The target is an Fe2OG dioxygenase domain-containing protein: MMNKLHSGITSYIEHFNFPWFSQWSGYTNIRFNRYSKGQEMGAHCDHIHSMFDGERKGIPILSLLGALNDDYEGGEFIMFDDYEVKLNTGDLILWPSNFLYRHEVKPVTKGERYTYVSWVW

The starting binder is a nanobody, numbered sequentially along its chain: QVQLQESGGGSVQAGGSLRLSCVASGSDFSRLNFDWYRQAPGKQRELVAGINSNGGTIYGDFVKGRFTISRDNAKNTVYLQMDSLKPEDTAVYYCAALDLFFGGIFTLYWGHGTQVTVSS

All the structures and binding effects here are computed predictions, and none has been measured.

Is the L108Y variant, mutated in the binder's CDR3 loop, predicted to hold onto the target as well as before? No, it holds on less well in the model. Neither version can be placed reliably on the target, so there are no contacts to explain why.

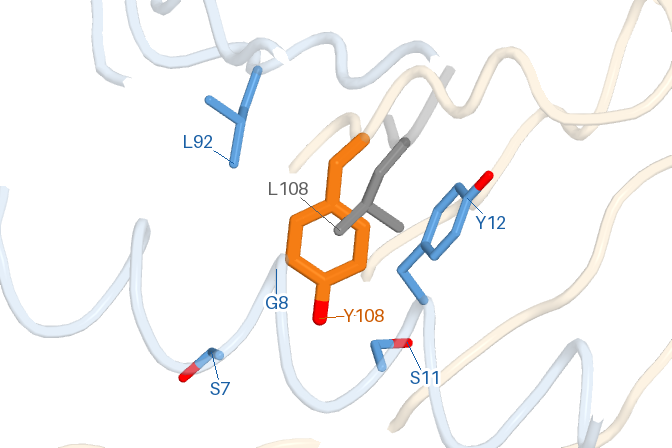
L108Y, with the old side chain gray, the new one orange, and target residues including Ser7, Ser11 and Leu92 blue. These views use one predicted model apiece and draw its polar contacts as dashes; the discussion ignores those that don't recur across predictions.

What's the verdict on G104Y, I105Y and L108A, all in CDR3? Unfavourable, with weaker predicted binding. The loop gains two bulky rings and loses a leucine, but its position stays uncertain and no single mutation can be blamed.

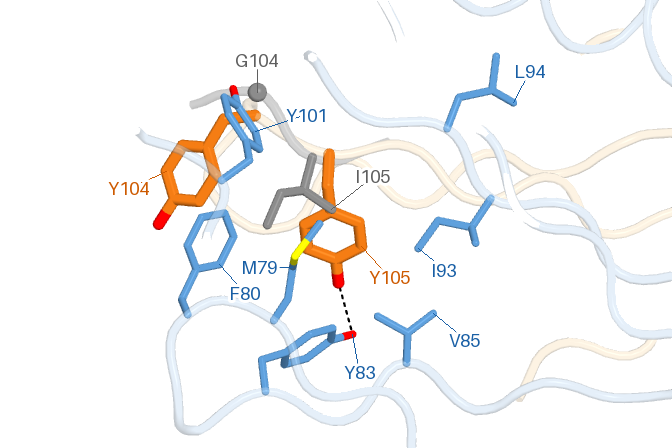
I105Y and G104Y with target Met79, Phe80, Ile93 and Tyr101.

Should a candidate with the CDR3 mutations L98R, F102M and F106I bind worse than the starting nanobody? Yes, it is predicted to. It adds a charge and removes two aromatic rings, though without a dependable model of the complex the cause remains open.

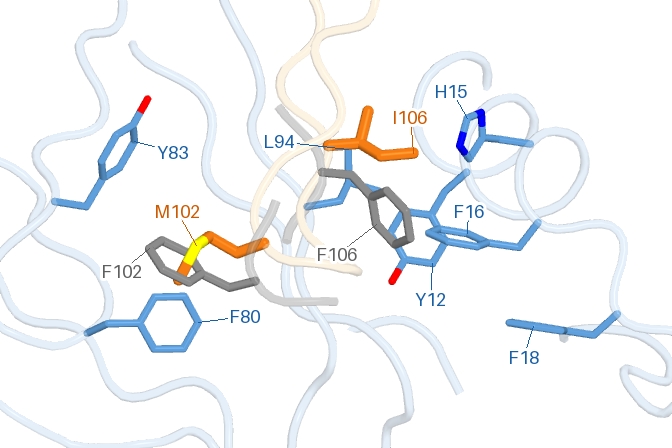
F106I and F102M with target Tyr12, Phe16, Phe80 and Tyr83.

Gain, loss or no change from F101L, which trades a CDR3 ring for a smaller hydrophobic side chain? Essentially no change is predicted. The nanobody still has no clear place on the target.

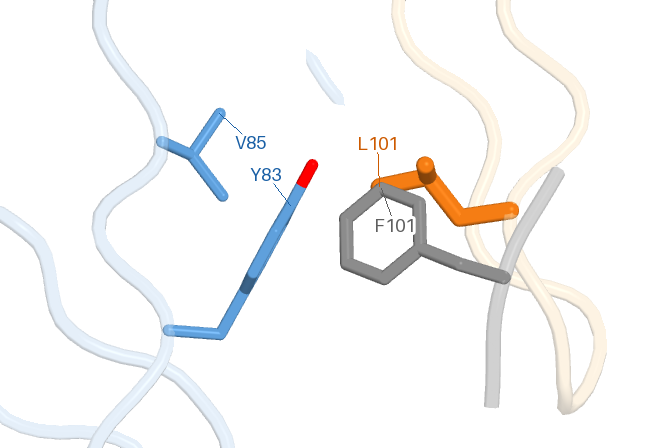
F101L with target Tyr83 and Val85.

Should G103D, G104S and Y109D together be considered a gain-of-binding variant? No, the predicted effect is neutral. A more polar, more acidic CDR3 with fewer flexible glycines leaves the complex unresolved.

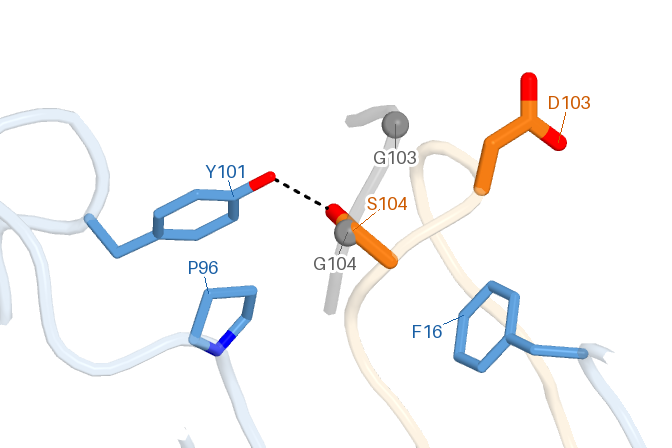
G104S and G103D with target Phe16, Pro96 and Tyr101.

Should we expect D35E in CDR1, with F101E and Y109H in CDR3, to boost binding? No, expect little change. There are again no trustworthy contacts to interpret, and the starting sequence remains the working design.

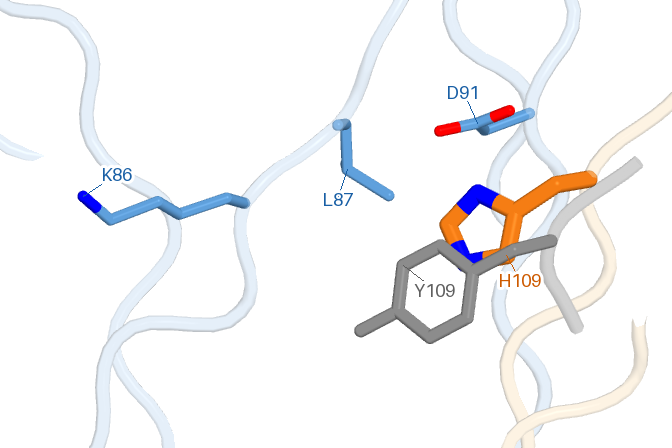
Y109H with target Lys86, Leu87 and Asp91.

Does the F106L variant, another CDR3 change, hold on as well as before in the model? Yes, and it is predicted to bind far better, so it becomes the working design. The nanobody now takes up a defined position. Its Leu106 rests against Ser11 and Tyr12 on a target helix, while its backbone hydrogen-bonds to that of Leu94 on a target strand. Leucine may fit against the helix more easily than a rigid ring, letting CDR3 line up with the strand.

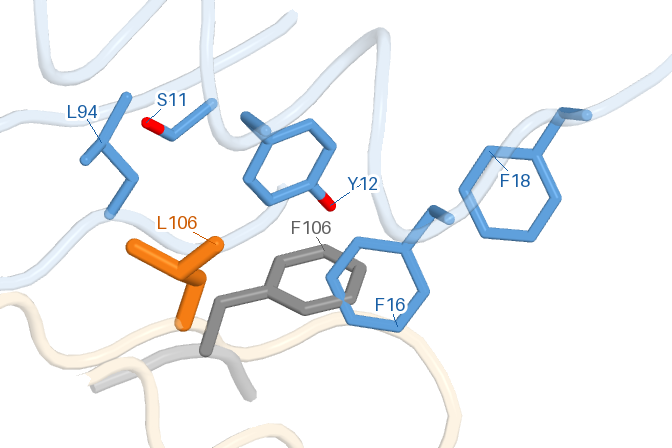
F106L with target Ser11, Tyr12, Phe16 and Leu94.

What's the verdict on F102M, where the binder's phenylalanine touches target Phe80 and Tyr83 and makes a backbone hydrogen bond to target Tyr101? Neutral: predicted binding is about the same, and the mutation is not kept. Methionine preserves all these contacts, suggesting that this spot does not require a ring.

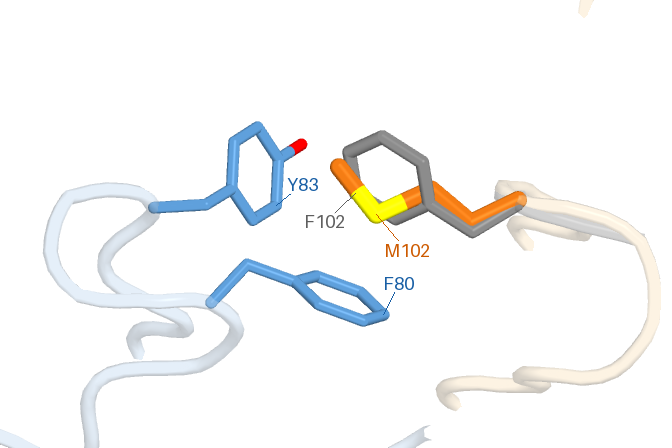
F102M with target Phe80 and Tyr83.

The binder's Leu108 lies against target Leu92, and their backbones share a hydrogen bond. Should L108M bind worse than the working design? No, it is predicted to bind better, and it is carried forward. Met108 keeps both interactions and also reaches target Ser7, although the binder's Leu106 loses touch with target Ser11. The longer, unbranched side chain probably helps bridge the strand and the helix.

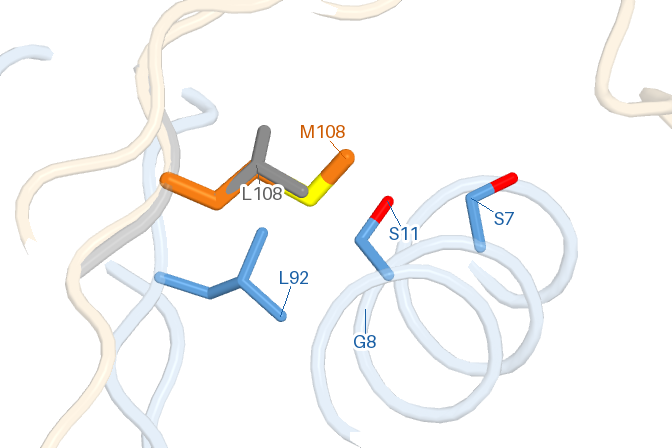
L108M with target Ser7, Gly8, Ser11 and Leu92.

In CDR3, Leu98 touches target Ser11 and His15, Phe101 touches target Tyr83, and Phe102 sits against target Phe80 and Tyr83. Gain, loss or no change from L98F, F101V and F102Y? A large predicted loss. The nanobody can no longer be placed with confidence. A ring at position 98 might crowd the helix, but any of the three mutations could be responsible.

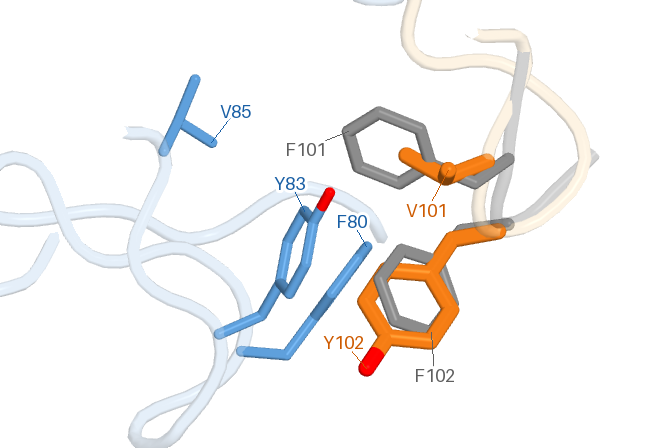
F102Y and F101V with target Phe80, Tyr83 and Val85.

Asn52 in CDR2 has no lasting target contact. In CDR3, Phe101 leans on target Tyr83, and Thr107 only grazes target Val85, Leu87, Leu92 and Ile93. Should N52R, F101L and T107V together be considered a gain-of-binding variant? Yes, predicted binding improves, and all three join the working design.

Arg52 hydrogen-bonds to the backbone of target Glu14, Leu101 stays on target Tyr83, and Val107 settles against target Val85 and Ile93. Elsewhere, the binder's Phe102 loses its contacts, and its neighbour Gly103 takes over the bond to target Tyr101. Arginine's reach may help, as may replacing threonine's hydroxyl with a methyl on a hydrophobic patch, but their effects cannot be separated.

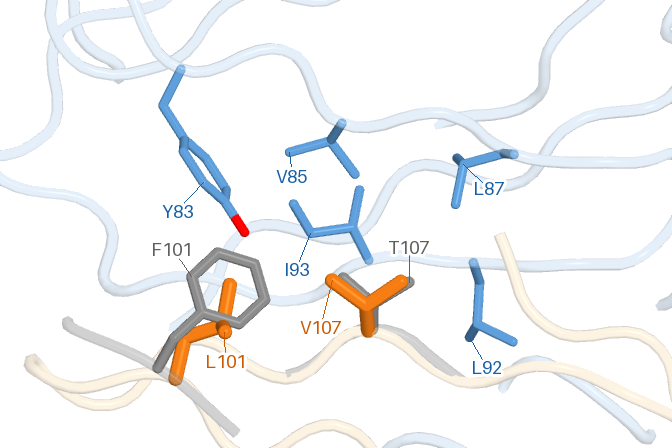
T107V and F101L with target Tyr83, Val85 and Ile93.

The binder's Leu98 touches target Ser11 and His15, Leu100 touches target His15 and Phe16, and Met108 now spans target Ser7, Ser11 and Leu92. Should we expect L98I, L100P and M108L to boost binding? No, expect a steep decline. On the target, Ile98 retains only His15, Pro100 only Phe16, and Leu108 only Leu92. Each position gives up some contact with the helical surface, which likely adds up, and proline may also constrain the loop.

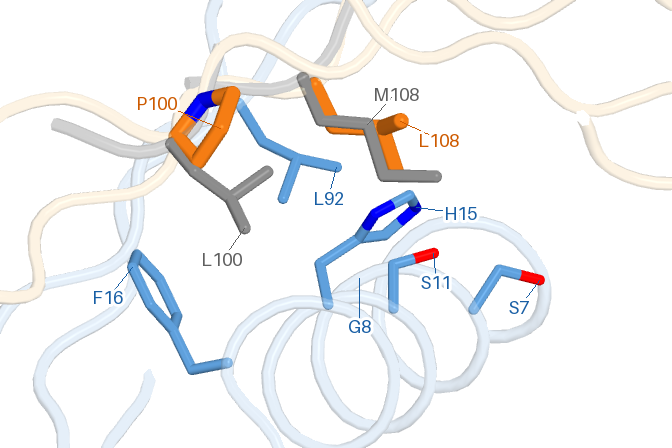
M108L and L100P with target Ser7, His15, Phe16 and Leu92.

Asp35 in CDR1 hydrogen-bonds to target Ser11 and His15, the pair that the binder's Leu98 touches, while the backbone of Gly103 bonds to target Tyr101. Is a candidate with D35N, L98M and G103R predicted to hold on as well as before? No, its modelled grip is far weaker. Asn35 and Met98 merely brush target Ser11, whereas Arg103 keeps the backbone bond and adds contact with target Phe80 and Tyr101. Those additions apparently cannot offset the losses at the helix.

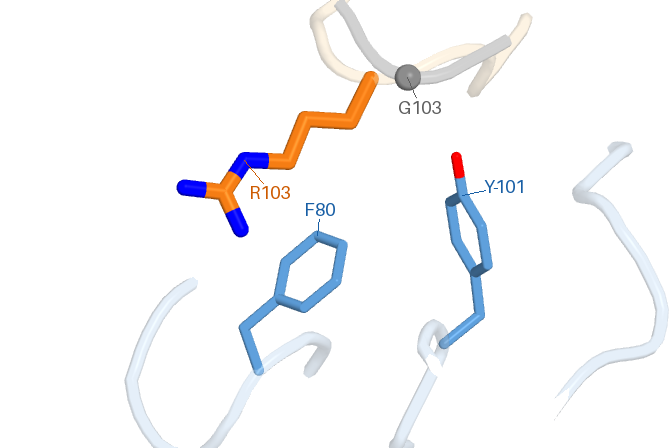
G103R with target Phe80 and Tyr101.

What's the verdict on D35H, R52K and G103N, which replace the binder's hydrogen-bond partners for target Ser11 and His15, Glu14, and Tyr101, respectively? Very unfavourable, with much weaker predicted binding. His35 touches target Ser11 but makes neither of aspartate's hydrogen bonds, and Lys52 finds no stable partner. Asn103 preserves its backbone bond, so the lost polar links to the helical surface are the likelier cause.

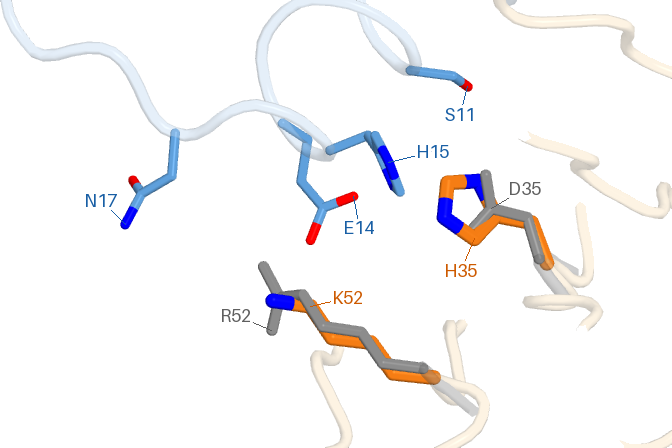
D35H and R52K with target Ser11, Glu14 and His15.

The binder's Leu106 nestles among target Ser11, Tyr12 and Leu94. Should L106V bind worse than the working design? Yes, the prediction is worse. Val106 keeps the backbone bond to target Leu94 and touches target Tyr12 and Phe16, but no longer packs against Ser11 or Leu94. Valine is probably too short to fill the same space.

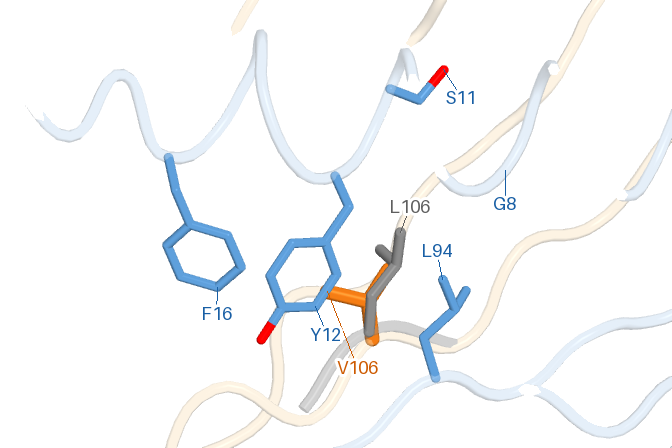
L106V with target Ser11, Tyr12, Phe16 and Leu94.

Gain, loss or no change from M108T, at the methionine lying across target Ser7, Ser11 and Leu92? A large predicted loss. Thr108 retains the backbone bond to target Leu92 but none of the packing. A short, polar side chain seems unable to span the gap, supporting the idea that reach matters here.

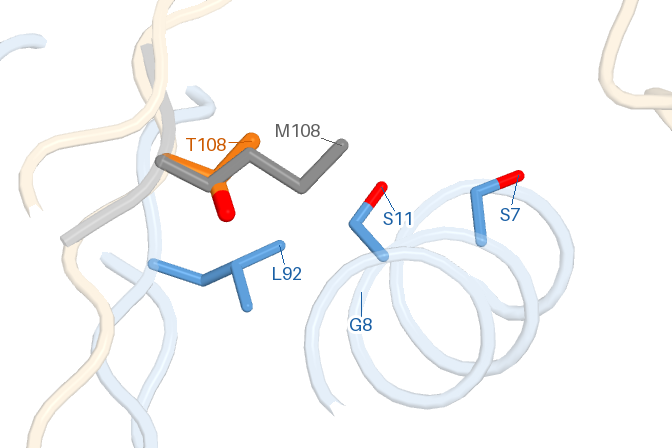
M108T with target Ser7, Ser11 and Leu92.

Ile58 in CDR2 touches target Glu14 and His15. In CDR3, Leu98 touches target Ser11 and His15, and Ile105 meets target Phe80, Ile93 and Tyr101. Should I58T, L98I and I105V count as a gain-of-binding variant? No, predicted binding is about level, and the working design stands.

Thr58 only skims target Glu14, Ile98 keeps target His15, and Val105 exchanges target Phe80 for Met79. The binder's Asp35 also loses its bond to target Ser11. New hydrogen bonds elsewhere, including one from Arg52 to the backbone of target His15, may compensate.

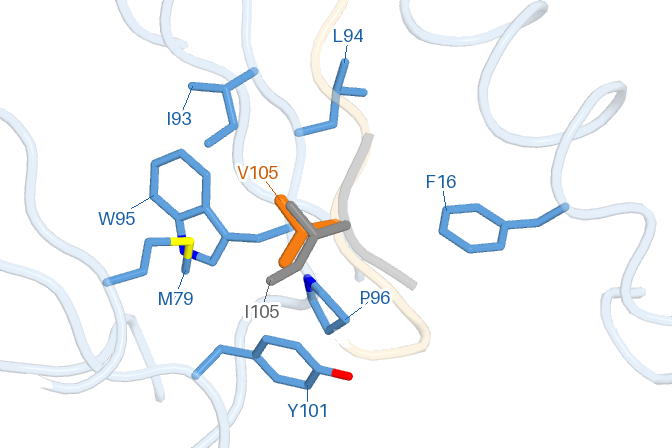
I105V with target Met79, Ile93 and Tyr101.

Should we expect a boost from L106F, which restores the original ring where leucine touches target Ser11, Tyr12 and Leu94? No, expect a decline. Phe106 keeps those contacts and adds target Phe16, but in the binder's framework, Tyr37 loses its hydrogen bonds to target Ser7 and Ser11, and Leu47 leaves target Thr10. The larger ring may nudge the nanobody's body away from the helix.

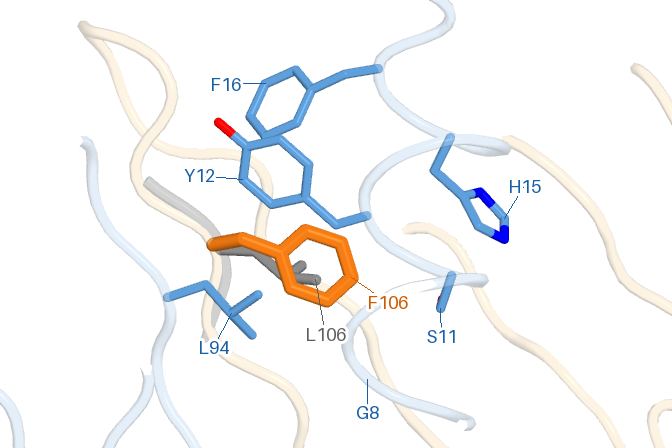
L106F with target Ser11, Tyr12, Phe16 and Leu94.

The best design overall carries N52R, F101L, F106L, T107V and L108M. It has a confidently modelled interface and is predicted to bind far better than the start: QVQLQESGGGSVQAGGSLRLSCVASGSDFSRLNFDWYRQAPGKQRELVAGIRSNGGTIYGDFVKGRFTISRDNAKNTVYLQMDSLKPEDTAVYYCAALDLLFGGILVMYWGHGTQVTVSS

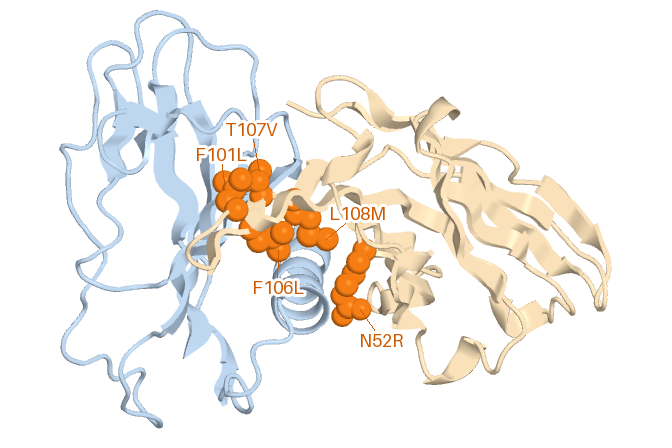
The final complex, with the target pale blue, the binder pale orange, and side chains that differ from the start as orange spheres.

The predictions favour a binder whose CDR3 runs along the target's Leu92 to Leu94 strand, making backbone hydrogen bonds from positions 106 and 108 while those side chains reach the neighbouring helix. The clearest evidence is for leucine at 106, where valine seems too small and phenylalanine too large, and for long, flexible methionine at 108. Hydrophobic residues at binder positions 101, 105 and 107 cover the patch around target Tyr83, Val85 and Ile93, and position 102 tolerates losing its ring.

Along the helical surface, the predictions favour the binder's Asp35 and Arg52 as hydrogen-bond partners for target Ser11, His15 and Glu14, with its Leu98 and Leu100 packing alongside and framework Tyr37 adding hydrogen bonds. These preferences are less certain, since they rest on combined mutations and modelled contacts. The changes to avoid are resizing Leu106, shortening Met108, and combinations that replace Asp35, put proline at 100, or put a ring or a charge at 98.